# A helical minibinder against a Pseudomonas DUF1064 protein

## The starting design

The target was a DUF1064 domain-containing protein from Pseudomonas, possibly a single domain of it, and the binder was a helical miniprotein of 94 residues. All structures and changes in binding described here came from computation, and none was measured in a laboratory.

Target sequence: MEYQRYLNLKLMLRAGEITDLQRQVPYELTAGGIHICTYVADFVYKKQDVTVVEDVKGFRTPEYRLKRRLMRDILGIEILETGRVRKPKKASP

Starting binder sequence: SEEERKRRQALEVLRILLDAFAGEEEEEEEIYEELYRKAERNPHVFLRIMKRLLFDRDVSREEFERLIEGYSEEDRRDARIAYEVYKRYRRRRQ

Co-folded model of the target and the binder:
């Protein structure tokens, strides 16, 4: 899934829908002068002048959930989760 | 001051890490609150301990004792309580 998403993002890059596509981007999470952990984003790019930080197959392990919270609370970054969608229970009768 | 700002940030992140240990069980919440109060004396020390326990794969008792070897007796005693909580957390995840 990550590789398939990468191919799709490359097509979007060529079409001009995004810019500055990067893979495997580390974010250092530091608090009080102490390095806590490193979060590695699958992709980072710009879309409509907004930086998007994306995680593909964001399995919600306890470790991932903790890093997601730290990204928000330390860096102010909300992660876009793609590649796995729990089908909403919106199925009609 | 900058030192007070760093201390405040350390305490805020330490709370986040301890919440990750607590899970949903109320009986353990009281233990975690007591641990947080003890950690307020040396929040940077406890941050180093907690990040190692949460983000490293598996911390053996011998590795842990080496990690805390340079701390005061009181801090080592409190850190060992955190290690026992960590072992319960790991067991539940496995």
């Amino acid at each position: 899934m990550e590789y398939q998403r990468y191919l799709n993002l490359k097509l979007m890059l060529r079409a001009g829908e995004i810019t500055d596509l990067q893979r495997q981007v580390p974010y250092e999470l530091t608090a009080g002068g102490i390095h806590i952990c490193t979060y590695v984003a699958d992709f980072v790019y710009k879309k409509q002048d907004v930086t998007v930080v994306e995680d593909v197959k964001g399995f919600r392990t306890p470790e991932y959930r903790l890093k997601r919270r730290l990204m928000r609370d330390i860096l102010g970054i909300e992660i876009l989760e793609t590649g796995r969608v729990r089908k909403p229970k919106k199925a009609s009768p | 001051s900058e030192e007070e700002r760093k201390r405040r940030q350390a305490l805020e992140v330490l709370r986040i890490l301890l919440d990750a240990f607590a899970g949903e069980e109320e009986e353990e919440e009281e233990i975690y609150e007591e641990l947080y109060r003890k950690a307020e004396r040396n929040p940077h020390v406890f941050l180093r301990i907690m990040k190692r326990l949460l983000f490293d794969r598996d911390v053996s008792r011998e590795e842990f004792e080496r990690l805390i070897e340079g701390y005061s007796e009181e801090d080592r005693r409190d850190a060992r309580i955190a290690y026992e909580v960590y072992k319960r957390y790991r067991r539940r995840r496995q």

The binder laid helices 1 and 3 across a site with two parts. One comprised target strand residues A31 and I34 to C37, with G32 in the loop between them. The other was a helical surface, running from target E63 to I74.

In binder helix 1, K6 touched target G32, while Q9 lay against A31 and hydrogen-bonded to the G32 backbone. Further along, binder V13 met target A31, I36 and I74, binder I16 met R69, L70 and D73, and binder L17 and A20 covered L66.

In helix 3, binder H44, L47, R48 and K51 gathered around target I34. Binder L54 rested on target L66, and F55 spanned both parts of the site. In helix 5, binder R93 touched target P62.

Each variant carried mutations in the binder and was compared with the incumbent, the best design up to that point.

## Helix 1 and accompanying positions

A to F at position 10 with Y to F at position 89 was worth a look, because it was predicted to impair binding severely. Binder A10 had only grazed target G32, and Y89 had only grazed P62. No reliable pose emerged for the variant. A rigid aromatic ring may have fitted poorly beside the G32 loop, although the loss of the tyrosine hydroxyl could not be excluded as a cause.

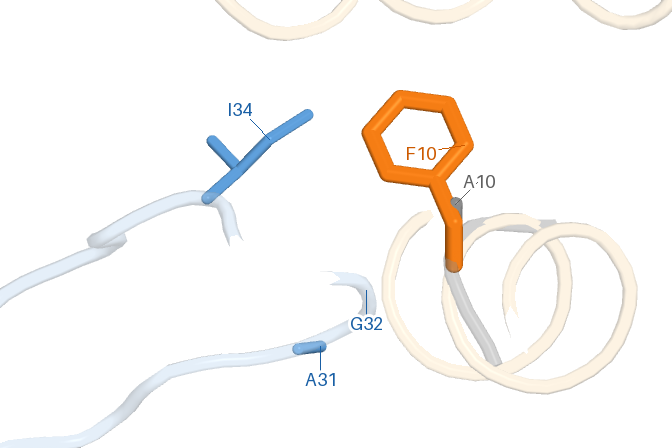
A to F at binder position 10 beside target A31, G32 and I34, with the old side chain in gray, the new one in orange and target residues in blue. Dashes in these pictures mark polar contacts in a single prediction; the text follows the consensus of the predictions, so the two can differ.

In the computational screen, Q to V at position 9 with A to G at position 10 was predicted to weaken binding greatly. The model could not place this binder with confidence. Valine cannot make the side-chain hydrogen bond that binder Q9 offered the target G32 backbone, and glycine tends to destabilize helices, so either mutation could have contributed.

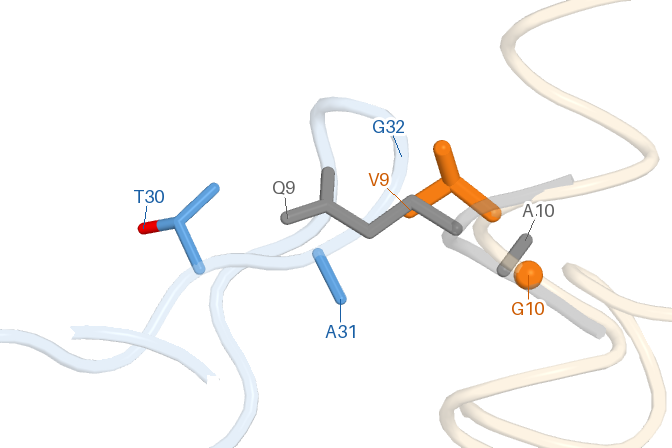
Q to V at position 9 and A to G at position 10, overlaid on the incumbent's pose near target T30, A31 and G32.

Combining I to E at position 16, K to H at position 51 and L to Y at position 54 made predicted binding much weaker. The resulting pose was uncertain. Binder I16 had lain against target R69, L70 and D73, where a carboxylate might suit the arginine but would sit poorly by the leucine and aspartate. Binder K51 had run along target I34 to I36 and hydrogen-bonded to the H35 backbone, and L54 had covered L66. With all three altered, no single cause could be assigned.

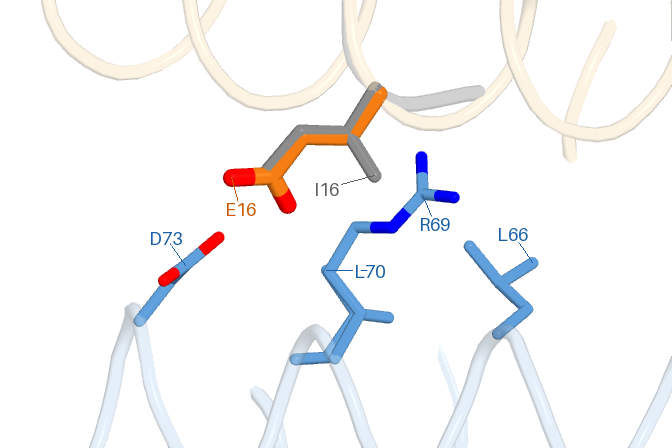
I to E at position 16, with target L66, R69, L70 and D73.

Q to W at position 9 with I to E at position 16 merited attention for a large predicted loss of binding. Again no dependable pose was found. The variant replaced the amide beside target G32 with a bulky ring and put a charge next to target L70. The recurrence of binder E16 cast suspicion on it, but it was never tested alone.

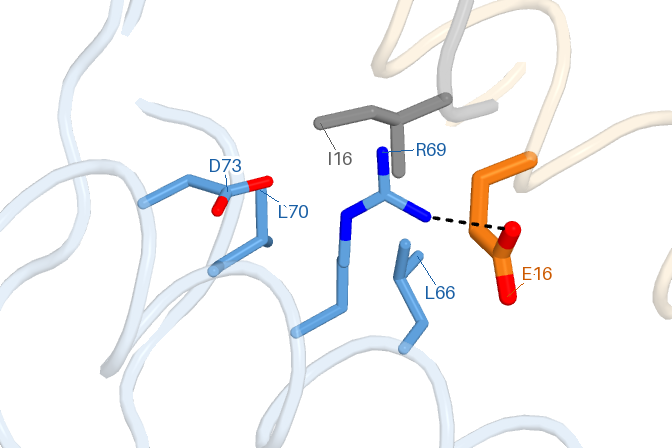
I to E at position 16, shown against target L66, R69, L70 and D73.

In the screen, Q to M at position 9 with R to I at position 93 was predicted to weaken binding sharply. The binder's placement was unresolved. Methionine has roughly the reach of glutamine but hydrogen-bonds poorly, so it may have left the target G32 backbone without a partner. The other mutation removed the arginine that had touched target P62. The starting design remained the incumbent.

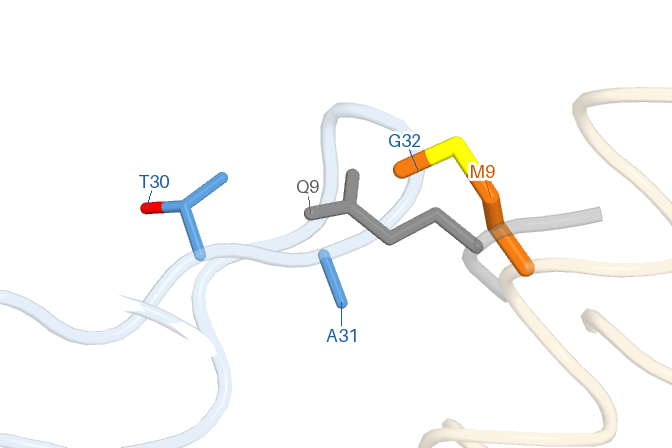
Q to M at position 9, overlaid on the incumbent's pose near target T30, A31 and G32.

## Position 55 and the G32 loop

I to L at position 16 with F to Y at position 55 made predicted binding weaker. Both mutations were conservative, yet the complex could not be modelled confidently. Binder F55 had fitted among target I36, C37, E63, L66 and K67, where an added hydroxyl may have lacked room or a partner. Leucine's different branching could also have changed the fit against target L70.

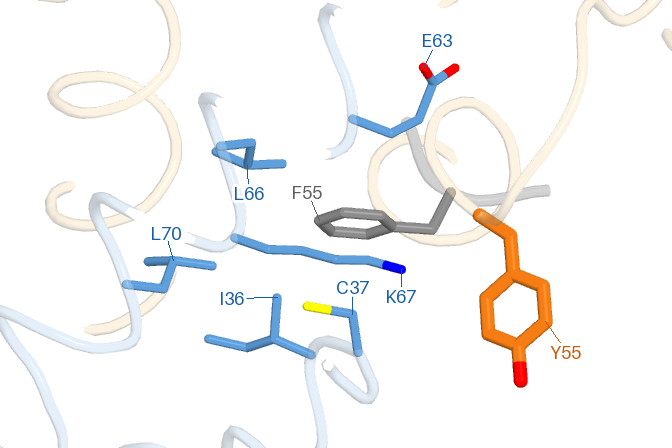
F to Y at position 55, with target I36, C37, E63, L66, K67 and L70.

E to D at position 26, I to D at position 31 and F to L at position 55 together deserved a look, as they were predicted to impair binding. The two helix 2 positions had no lasting target contact before or after. Binder L55 still touched target I36, C37 and L66 but no longer reached E63 or K67.

The pose also shifted. Binder A20 gained contact with target R69, and binder E24 formed a salt bridge with R68, while binder K6, Q9 and V13 lost their packing against G32, A31 and I74, respectively. Leucine may have underfilled the space left by the ring, though the new aspartates could also have disturbed the binder's fold.

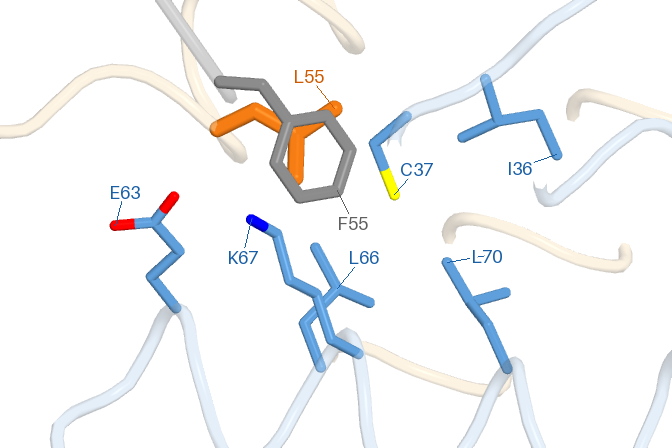
F to L at position 55, with target I36, C37, E63, L66, K67 and L70.

In the screen, K to L at position 6, Q to L at position 9 and H to S at position 44 were jointly predicted to weaken binding greatly. No trustworthy pose resulted. All three original binder residues had contacted target G32, with Q9 and H44 hydrogen-bonding to its backbone. Two leucines and a short serine probably offered that loop too little polar contact.

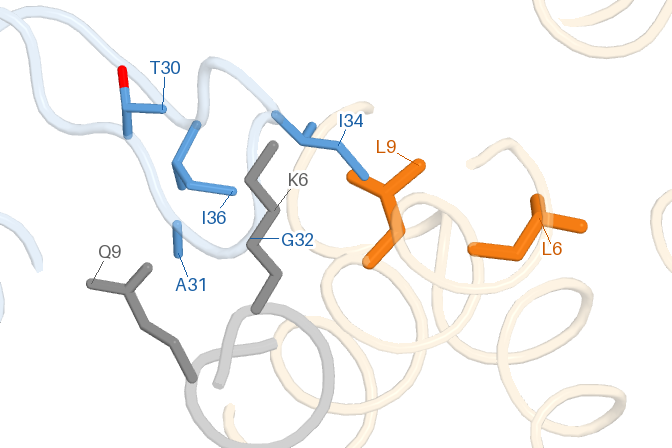
Q to L at position 9 and K to L at position 6, overlaid on the incumbent's pose near target T30, A31, G32, I34 and I36.

Q to E at position 9 with H to Q at position 44 made predicted binding stronger. Binder E9 kept both the contact with target A31 and the hydrogen bond to the G32 backbone. Binder Q44 stayed against target I34 but lost the histidine's hydrogen bond to G32. Unlike the earlier replacements at position 9, glutamate preserved glutamine's shape and could accept a hydrogen bond, which may explain why it was accommodated. The contacts did not account for the gain itself. Both mutations were carried forward in the new incumbent.

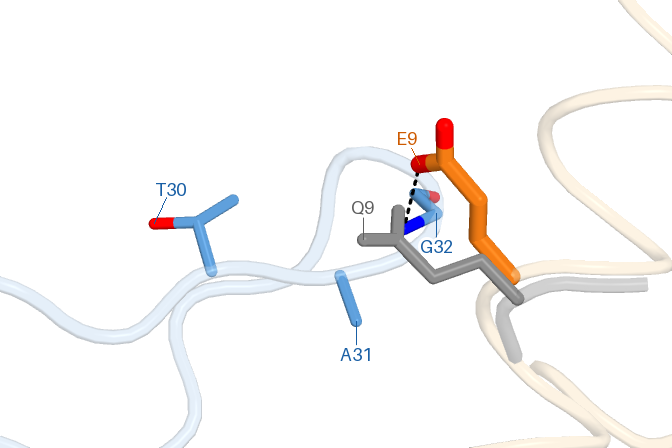
Q to E at position 9, with target T30, A31 and G32.

## Around helices 3 and 5

K to H at position 6, A to M at position 20 and R to P at position 93 formed a set worth examining, because it was predicted to impair binding severely. The variant had no well-defined pose. Binder K6 had touched target G32, and A20 had sat against L66, where methionine may have been too large. Binder R93 had touched target P62 near the like-charged R65. Proline removed that potential repulsion but may have disrupted the end of helix 5.

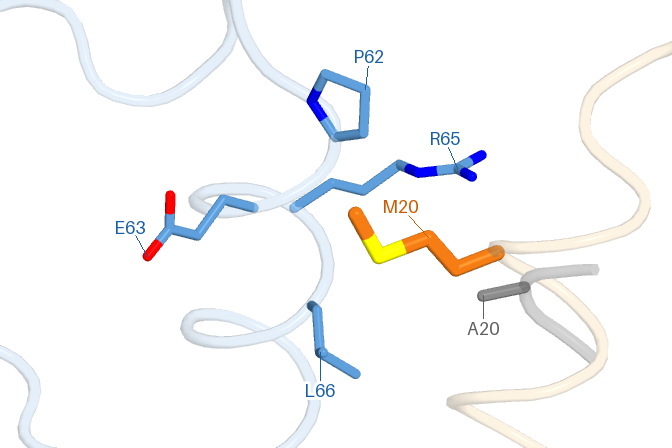
A to M at position 20, with target P62, E63, R65 and L66.

In the screen, K to L at position 51, L to I at position 54 and F to L at position 55 were together predicted to weaken binding greatly. Their contacts could not be established reliably. The mutations removed the lysine along target I34 to I36, placed a β-branched residue over L66, and again took away the ring at binder position 55, which in this incumbent also reached target L70. Hydrophobic character alone apparently did not preserve the fit.

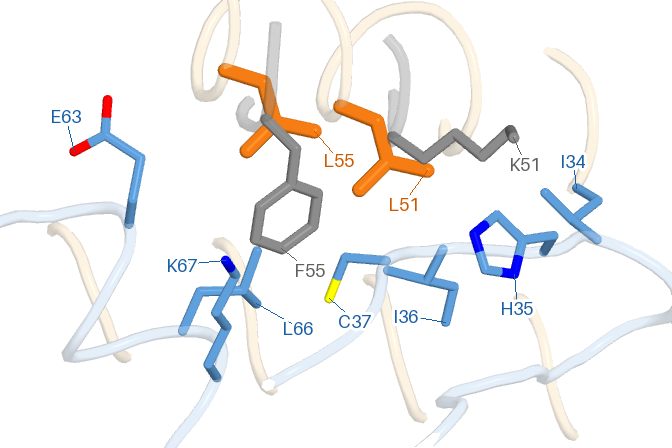
F to L at position 55 and K to L at position 51, with target I34, H35, I36, C37, E63, L66 and K67.

K to A at position 51 with Y to R at position 89 made predicted binding stronger. Binder A51 touched only target I36, giving up the lysine's contacts with I34 and H35, including the backbone hydrogen bond. Binder R89 made no persistent target contact. Elsewhere, binder L17 gained contact with target L70, and binder L47 with A31. A small residue at position 51 may have let the helices settle against the target in a way that histidine and leucine did not, although its effect was not separated from that of R89. This variant became the incumbent.

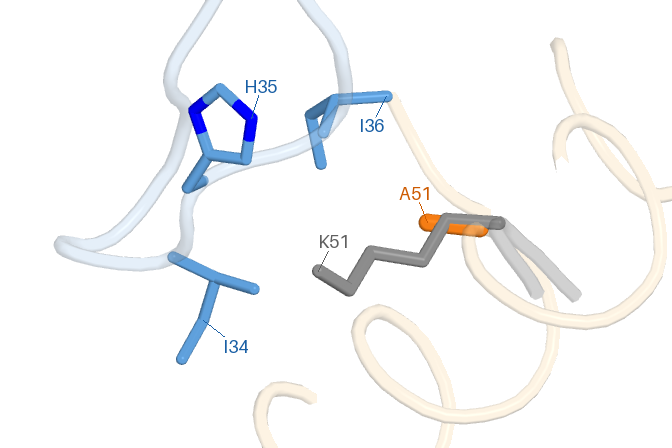
K to A at position 51, with target I34, H35 and I36.

## The rim and the surrounding scaffold

D to E at position 19 with L to M at position 47 was worth a look, because it was predicted to impair binding. The longer binder E19 formed a salt bridge with target R69, where aspartate had made no stable contact. Binder M47 touched target A31, I34 and I36, just as leucine had. The contacts therefore did not explain the loss, though flexible methionine may have fitted this hydrophobic patch less snugly.

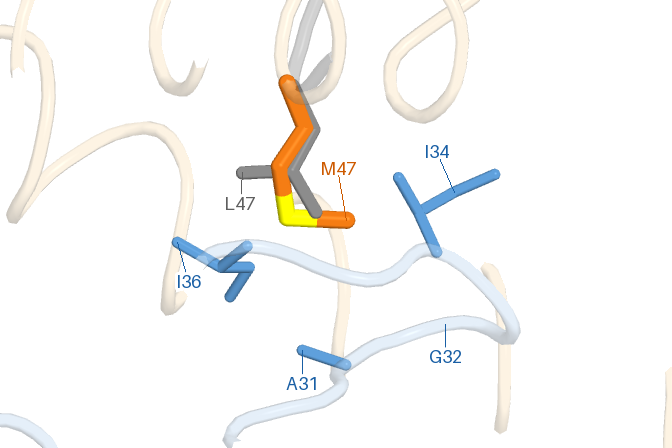
L to M at position 47, with target A31, G32, I34 and I36.

In the screen, E to R at position 12, D to E at position 19 and F to M at position 46 were together predicted to strengthen binding. None of the original residues had held a consistent target contact. Binder R12 now hydrogen-bonded to the backbone of target D73, and its positive charge plausibly suited that acidic neighborhood. Binder E19 again paired with target R69, while M46 made no lasting contact. Because the same salt bridge had appeared in the preceding variant, it did not by itself guarantee a gain, and M47 looked the likelier cause of that earlier loss. All three mutations entered the incumbent.

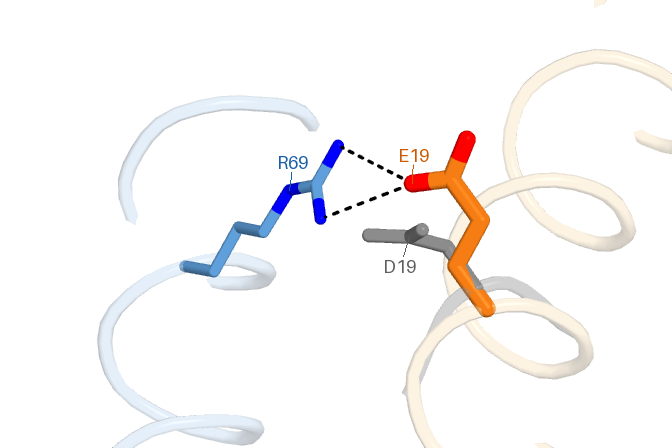
D to E at position 19, with target R69.

A to I at position 10 with D to E at position 58 made predicted binding essentially no different. Binder I10 met target A31, G32 and I34, where alanine had only brushed G32, but binder L47 lost its contact with A31. The two changes in packing may have offset each other. Position 10 could thus accommodate a larger aliphatic residue in this background. Position 58, in a binder loop, had no regular target contact with either residue. Neither mutation was kept.

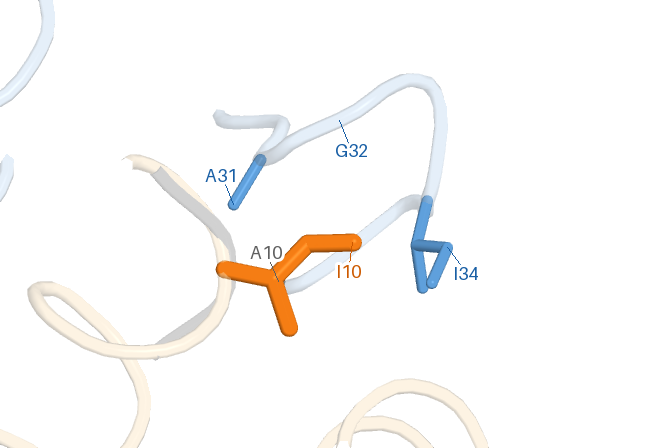
A to I at position 10, with target A31, G32 and I34.

L to F at position 18 with Y to M at position 36 bore examination for leaving predicted binding about the same. Neither binder position engaged the target consistently before or after, which fitted the lack of effect. The incumbent was retained.

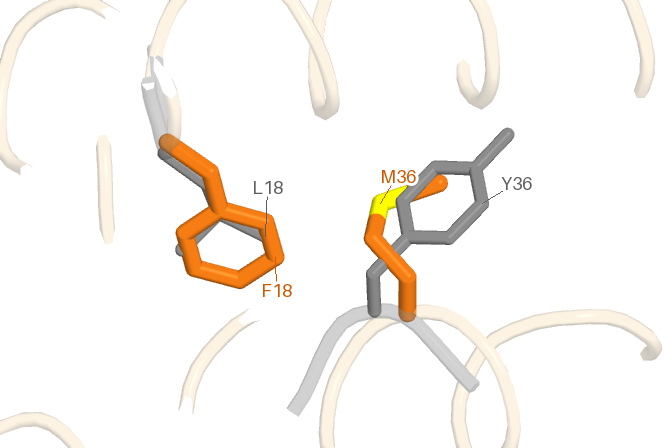
L to F at position 18 and Y to M at position 36, with no target residue close enough to be drawn.

## The resulting design and the target's preferences

The best design overall carried E9, R12, E19, Q44, M46, A51 and R89 in place of the starting residues. Its interface was modelled with confidence, and it was predicted to bind far better than the starting design.

Final binder sequence: SEEERKRREALRVLRILLEAFAGEEEEEEEIYEELYRKAERNPQVMLRIMARLLFDRDVSREEFERLIEGYSEEDRRDARIAYEVYKRRRRRRQ

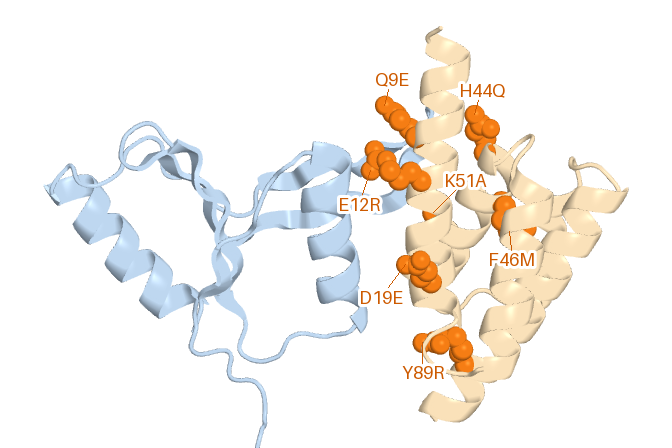
The whole final complex, with the target in pale blue, the binder in pale orange and side chains that differ from the start as orange spheres.

The predictions favored a closely fitted hydrophobic center. Binder V13, L17 and L47 covered target A31, I34, I36, L66, L70 and I74 between them, while I16 lay against R69 and D73. Phenylalanine at binder position 55 joined target I36 and C37 to the helical surface around L66. Alanine was the preferred residue among those tried at position 20, against target L66, and at position 51, against I36.

Around that center, the predictions favored polar side chains long enough to reach a partner: binder E9 to the target G32 backbone, R12 to the D73 backbone and E19 to R69. Binder K6 flanked target G32, and Q44 and R48 flanked I34.

Every mutation was tested in combination, so the cautions are inferences. The predictions argued against hydrophobic residues at binder position 9, phenylalanine or glycine at 10, an acid at 16, methionine at 20 or 47, and replacing the phenylalanine at 55 with leucine or tyrosine.